Target: (2Fe-2S) ferredoxin domain-containing protein, from Bacteria

Target sequence: METSKDVKKIRVVICSGTTCYLMGASELFGLEKALGEPLASRITIEGSPCMNLCKGGEYGKAPFVKVNDTLISTATVHKVIEEIRRQVSL

Starting binder sequence: SEDDDDDRRELVRKIARRARPVWRPLNRNDDGDGRFRDIGRRHKRKIRRIIRAVDRGDEDEILDIASD

Predicted complex (target, then binder):
């Protein structure tokens, strides 16, 4: 393989439902700027419509973010960055 | 239940408090990330409707718009 360079990126999925957006998800879409390099190049960010996580409060409260397979409720930029750092160091 | 009514009322209060602060940057139009700007633009119209419902004190309308 001549130049195979597979950088596994951490997938960050931000709930973009209206309630999530109002409760803080609007600020989470600027996460790359808050992270800065080199960590910003280690993630991908995408929005997702309602993830069916708000039902009955079982999974906590909005906003919701998934960092790979880890669900964060009541997500803030700080919480999401801390989880990204945790997963990068695995 | 009575706990459900308290939770609903608390959610309405949080939405009402957040609507204008979230709307203002969208209305001023900044050059944020182009890919995520579409998400903000889609919500701009809904949030303006929420602001109007907040001004009318219509809690049911607030939750109806936010649930869409």
């Amino acid at each position: 393989m001549e130049t195979s360079k597979d950088v596994k990126k951490i997938r960050v999925v931000i709930c973009s439902g209206t309630t999530c957006y109002l409760m803080g998800a609007s600020e989470l879409f600027g996460l790359e700027k808050a992270l800065g390099e080199p960590l910003a190049s280690r993630i991908t960010i995408e929005g997702s419509p309602c993830m069916n996580l708000c039902k009955g409060g079982e999974y906590g409260k909005a906003p919701f973010v998934k960092v790979n397979d880890t669900l964060i409720s009541t997500a803030t930029v700080h919480k999401v960055i801390e989880e990204i750092r945790r997963q990068v160091s695995l | 239940s009575e706990d459900d009514d308290d939770d609903r009322r608390e959610l309405v209060r949080k939405i009402a408090r957040r609507a204008r602060p979230v709307w203002r940057p969208l209305n001023r139009n900044d050059d944020g990330d182009g890919r995520f700007r579409d998400i903000g633009r889609r919500h701009k119209r809904k949030i303006r409707r929420i602001i109007r419902a907040v001004d009318r004190g219509d809690e049911d309308e607030i939750l109806d718009i936010a649930s869409d």

All structures and outcomes here are computed, not measured: each verdict rests on how a structure prediction model rated the interface, so whether any of these designs really binds is unknown.

## Mutant 1: K14Y + H43Y

The first mutant carried two substitutions in the binder. K14, on helix 1, packed against the target's M23 but sat near K61, another positive charge. H43, on helix 2, hydrogen-bonded through its side chain to the backbone of S16 and packed against T18 and Y21.

After K14Y + H43Y, the binder was predicted to hold on to the target far more loosely than the parent sequence did, so neither substitution was kept. The model no longer placed the binder with confidence, which leaves no reliable new contacts to read. Two bulky aromatic rings may have been too much for this surface, but the pair cannot show which one did the damage.

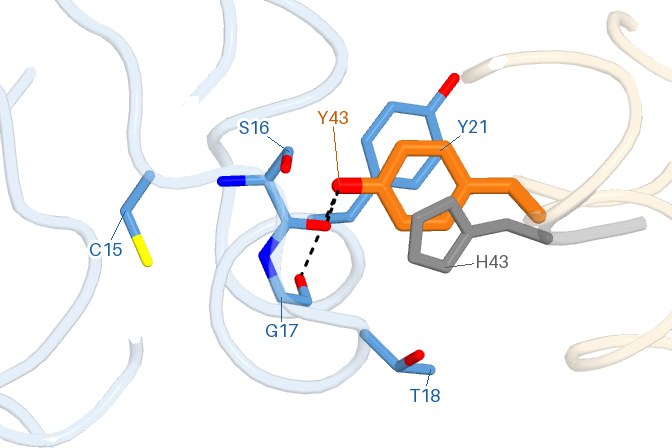
Close-up of H43Y with the target's S16, T18 and Y21 among the residues drawn; the old side chain is gray, the new one orange and the target blue. Here and below, any dashes link polar atoms that lie close in one sampled model; a bond that most other predictions lack is treated as absent in the text.

## Mutant 2: P25R + H43Q

P25, near the end of helix 1, made no steady contact with the target. H43 was again the residue bonded to the backbone of S16 and resting on T18 and Y21.

The likely effect of P25R + H43Q was that predicted binding got stronger, and both substitutions were carried into the parent sequence. R25 now formed a salt bridge with the target's E27, a natural match of opposite charges. Q43 kept the old contacts of H43 and added a side-chain hydrogen bond to T18. Nearby, I39 touched S16 and K46 hydrogen-bonded to T18, while I47 lost its packing on Y21. Because the two substitutions arrived together, the gain belongs to the pair.

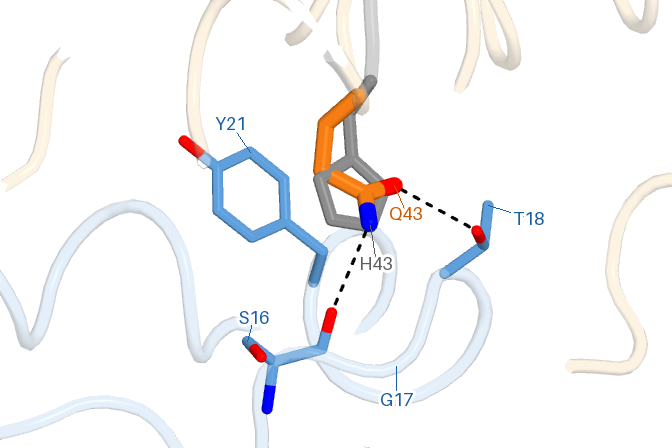
Close-up of H43Q, with the target's S16, G17, T18 and Y21.

## Mutant 3: R35K + Q43H

R35, in the loop between helices 1 and 2, formed a salt bridge with the target's E32. Q43 bonded to the backbone of S16 and to T18, and packed on T18 and Y21. This mutant restored histidine at 43 while swapping one positive residue for another at 35.

In this model, R35K + Q43H appeared to leave the binder worse at binding the target, and the parent sequence stayed unchanged. K35 preserved the salt bridge with E32, as its charge would suggest. H43 kept its bond to the backbone of S16 but lost the one to T18. That loss is a plausible reason for the decline, though the pair does not prove it.

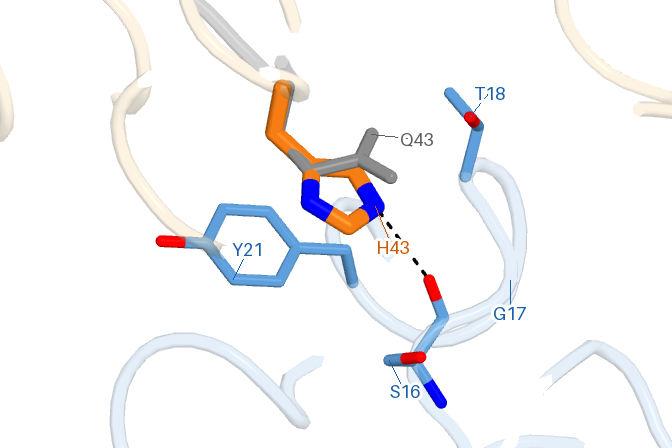
Close-up of Q43H, with the target's S16, G17, T18 and Y21.

## Mutant 4: K14V + I39G

K14 packed on the target's M23, close to K61. I39, on helix 2, packed on S16 and F29. Valine removed a charge at 14; glycine removed the whole side chain at 39.

After K14V + I39G, the binder was predicted to hold on to the target much more loosely than the parent sequence did, and both substitutions were dropped. V14 still packed on M23, but G39 had no steady contact. The binder also shifted on the target, and R25 lost its salt bridge with E27. Losing the greasy side chain that covered F29 probably contributed, although the two substitutions were not separated.

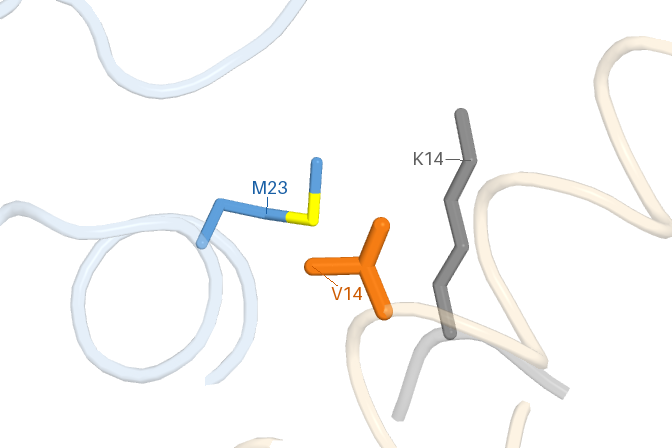
Close-up of K14V, with the target's M23.

## Mutant 5: D68Q

D68, the binder's last residue, only grazed the target's T18. Glutamine removed its negative charge but kept it polar.

The likely effect of D68Q was that predicted binding got neither stronger nor weaker, so the parent sequence kept D68. Q68 touched T18 just as lightly. I39 gained packing on Y21, while K46 lost its hydrogen bond to T18. With so little contact at this position, a small effect is unsurprising.

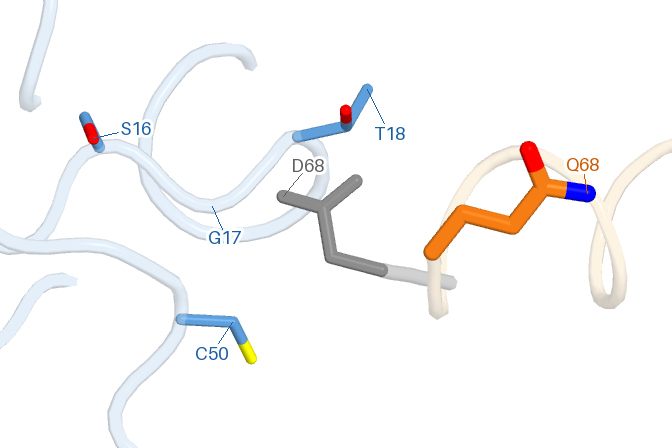
Close-up of D68Q, with the target's S16, G17, T18 and C50.

## Mutant 6: D4S

D4 sat near the start of helix 1, without steady contact with the target. Serine is smaller and uncharged.

In this model, D4S appeared to leave the binder no better or worse at binding the target, and it was not carried forward. S4 made no steady contact either, which fits a position that takes no direct part in the interface.

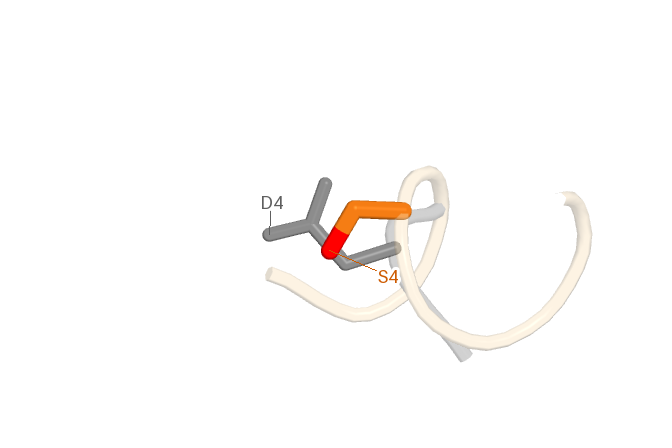
Close-up of D4S, with the old binder laid onto the new pose and no target residue close enough to be drawn.

## Mutant 7: L26K

L26, near the end of helix 1, packed on the target's Y21. Lysine exchanged a purely greasy side chain for a long one with a positive tip.

After L26K, the binder was predicted to hold on to the target about as tightly as the parent sequence did, and L26 was retained. K26 still packed on Y21, perhaps because lysine's long carbon chain can cover a ring much as leucine does. I15 gained packing on M23, and I47 on Y21.

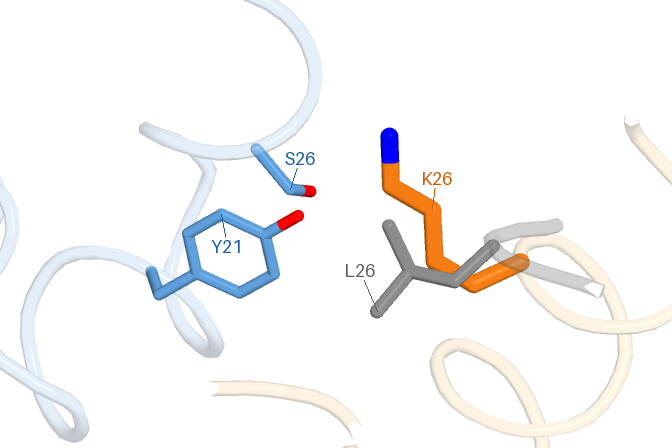
Close-up of L26K, with the target's Y21 and S26.

## Mutant 8: Q43H

This mutant tested histidine at 43 alone, with R25 and R35 both in place. Q43 held the backbone of S16 and the side chain of T18, and packed on T18 and Y21.

The likely effect of Q43H was that predicted binding got weaker, so Q43 stayed. H43 still bonded to the backbone of S16 and packed on S16 and T18, but its hydrogen bond to T18 and its packing on Y21 were gone. I15 also lost L22, and K46 lost T18. Glutamine's polar amide appears to suit this spot better than histidine's ring.

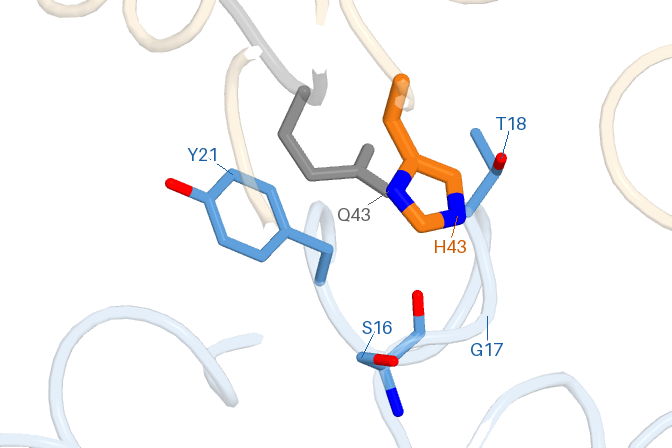
Close-up of Q43H in the single mutant, with the target's S16, G17, T18 and Y21.

## Mutant 9: L11F

L11, on helix 1, brushed against the target's T19. Phenylalanine offered a larger, aromatic side chain there.

In this model, L11F appeared to leave the binder no better or worse at binding the target, and the parent sequence kept L11. F11 did reach further, packing on T19 and Y59, and I15 gained M23. The contacts do not explain why this extra packing brought no predicted benefit.

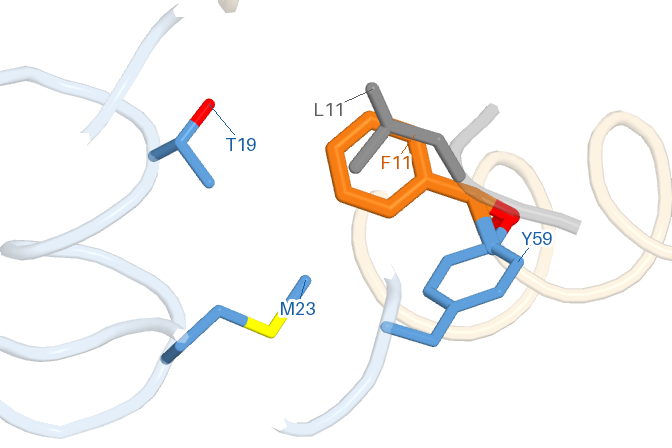
Close-up of L11F, with the target's T19, M23 and Y59.

## Mutant 10: I39K + I50L

I39 packed on the target's S16 and F29. I50, further along helix 2, had only slight contact with T18 and L22. The first substitution put a charge into a greasy contact; the second exchanged two greasy residues of similar size.

After I39K + I50L, the binder was predicted to hold on to the target far more loosely than the parent sequence did, and neither substitution was kept. The model lost confidence in where the binder sat, so its new contacts cannot be trusted. A charged lysine facing F29 is the likelier problem, but I50L was never tested alone.

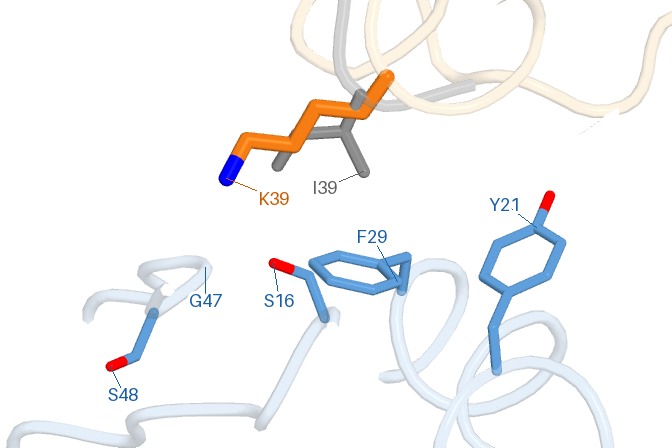
Close-up of I39K, with the target's S16, Y21, F29, G47 and S48.

## Mutant 11: D68S

This mutant returned to D68, which lightly touched T18, and replaced it with a small, uncharged serine.

The likely effect of D68S was that predicted binding got neither stronger nor weaker, and D68 remained. S68 had the same light touch on T18. K46 lost its hydrogen bond to T18, and R25 lost its packing on E27. As with glutamine, removing the negative charge made little predicted difference.

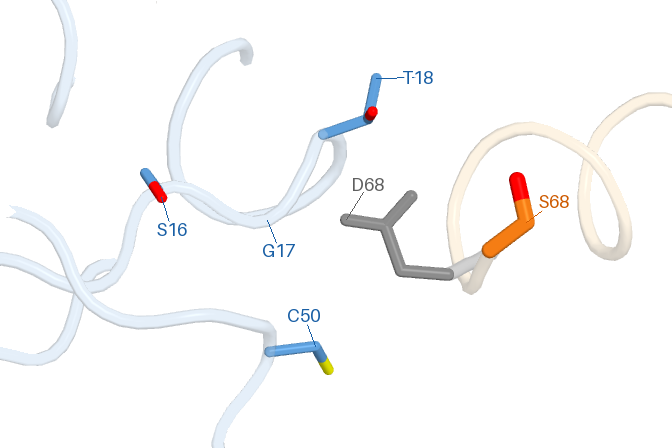
Close-up of D68S, with the target's S16, G17, T18 and C50.

## Mutant 12: I65A

I65, on helix 3, made only marginal contact with the target's T18. Alanine trimmed most of its side chain.

In this model, I65A appeared to leave the binder no better or worse at binding the target, so I65 was kept. A65 still skimmed T18, while K46 again lost its hydrogen bond there. The trimmed part of the side chain had evidently contributed little to the predicted interface.

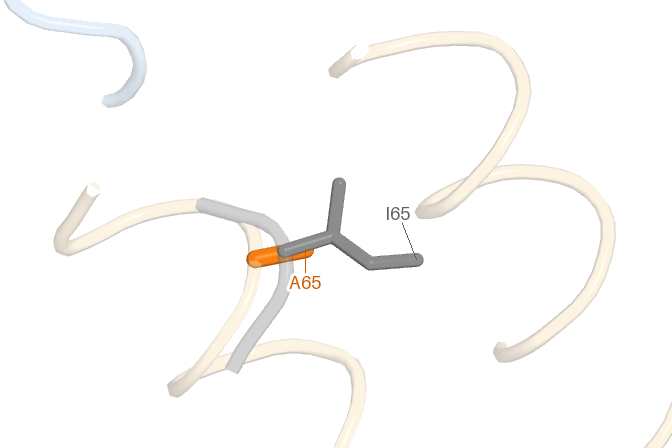
Close-up of I65A, with no target residue close enough to be drawn.

## Mutant 13: Q43Y

Here tyrosine replaced Q43 on its own. Q43 bonded to the backbone of S16 and to T18, and packed on T18 and Y21.

After Q43Y, the binder was predicted to hold on to the target much more loosely than the parent sequence did, and Q43 stayed. Y43 kept its bond to the backbone of S16 and its packing on T18 and Y21, but not the hydrogen bond to T18. I39 also lost S16. Tyrosine's bulk, together with the lost bond, may account for the large drop.

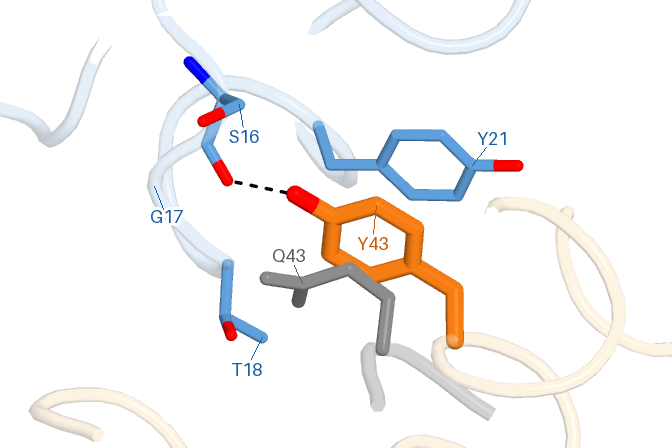
Close-up of Q43Y, with the target's S16, G17, T18 and Y21.

## Mutant 14: P21I

P21 lay within helix 1 and made no steady contact with the target. Isoleucine is greasy too, but lacks proline's rigid ring.

The likely effect of P21I was that predicted binding got stronger, and I21 joined the parent sequence. I21 itself still made no steady contact. Elsewhere, I39 gained Y21 and A66 formed a backbone-to-backbone hydrogen bond with T19, while I15 lost L22 and L26 lost Y21. These mixed changes do not settle the cause; since proline fits poorly inside helices, a better-formed helix 1 is one possibility.

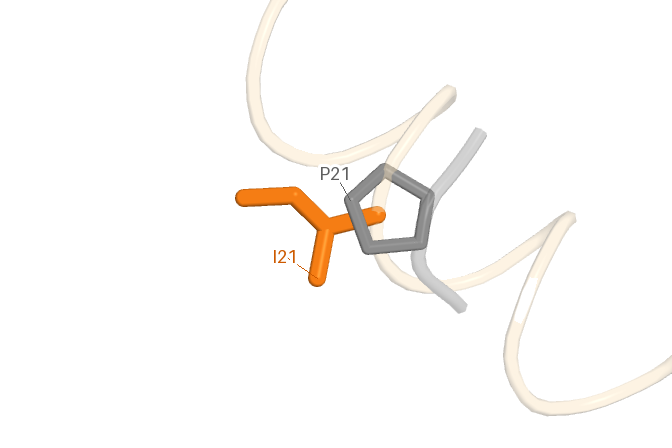
Close-up of P21I, with no target residue close enough to be drawn.

## Mutant 15: F36Y + I65G

F36, in the loop before helix 2, packed on the target's F29 and I45. I65 scarcely met T18. The substitutions added a hydroxyl group at 36 and removed the side chain at 65.

In this model, F36Y + I65G appeared to leave the binder worse at binding the target, and both were dropped. Y36 still packed on F29 and I45, and G65 still grazed T18, but I39 lost S16. A polar hydroxyl may suit the greasy patch less well, yet glycine could equally have loosened helix 3.

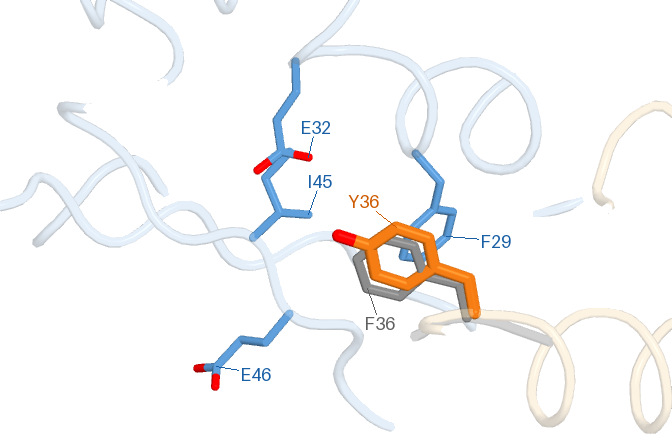
Close-up of F36Y, with the target's F29, E32, I45 and E46.

## Mutant 16: G40R

G40, on helix 2, barely met the target's Y21. Arginine brought a long, positively charged side chain.

After G40R, the binder was predicted to hold on to the target more tightly than the parent sequence did, and R40 was carried forward. Its contact with Y21 remained slight, so contacts do not explain the gain. Arginine favors helices more than flexible glycine does, which may have steadied helix 2.

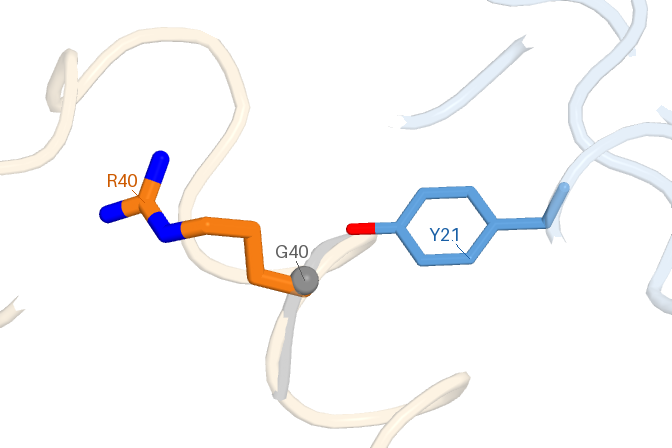
Close-up of G40R, with the target's Y21.

## Mutant 17: W23Q

W23, on helix 1, had no steady contact with the target. Glutamine replaced its large aromatic ring with a smaller polar chain.

The likely effect of W23Q was that predicted binding got neither stronger nor weaker, and W23 was retained. Q23 made no steady contact either, consistent with a position outside the interface.

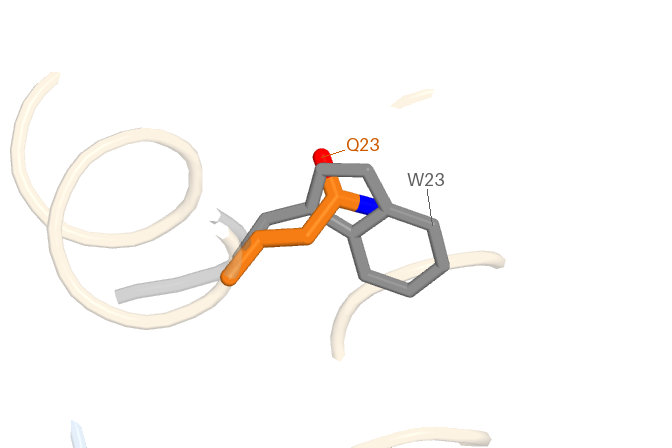
Close-up of W23Q, with no target residue close enough to be drawn.

## The best design

The best design overall was the G40R mutant, which combined P21I, P25R, G40R and H43Q. It was predicted to bind far better than the starting binder.

Final binder sequence: SEDDDDDRRELVRKIARRARIVWRRLNRNDDGDGRFRDIRRRQKRKIRRIIRAVDRGDEDEILDIASD

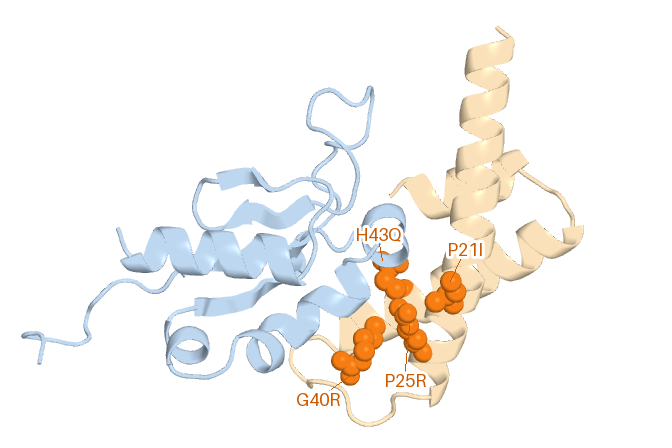
The whole final complex, with the target pale blue, the binder pale orange and the side chains that differ from the start shown as orange spheres.

## What this target wants from a binder

The predictions favor a greasy core ringed by polar and charged partners. In the final model, V22 and I47 covered the target's Y21 and L22, K14 packed on M23, and F36 and I39 covered F29. Position 39 calls for a greasy side chain: both mutants that lost it, to glycine or lysine, fell sharply, though each carried a second substitution. Phenylalanine is the safer choice at 36, but tyrosine was tested only alongside I65G.

Position 43 gave the clearest lesson. Glutamine, which reached both the backbone of S16 and the side chain of T18, was favored over histidine and strongly favored over tyrosine. A compact polar side chain that can make both bonds is the one to seek here; a bulky ring is best avoided.

The target's acidic residues invite positive partners. R25 paired with E27, and R35 with E32, where lysine kept the same salt bridge. The value of R25 alone remains unproven, because it arrived with Q43. D33 still sat near E32, an unfavorable pairing of like charges that was never tested by substitution.

Some gains came from residues with little or no target contact, as at 21 and 40, so proline or glycine within a binder helix deserves a second look. Conversely, more contact was no guarantee of improvement, as L11F showed. Positions 4, 23 and 68 tolerated the changes tried, as did 65 when cut to alanine and 26 when changed to lysine, so the predictions offer little reason to focus on them first.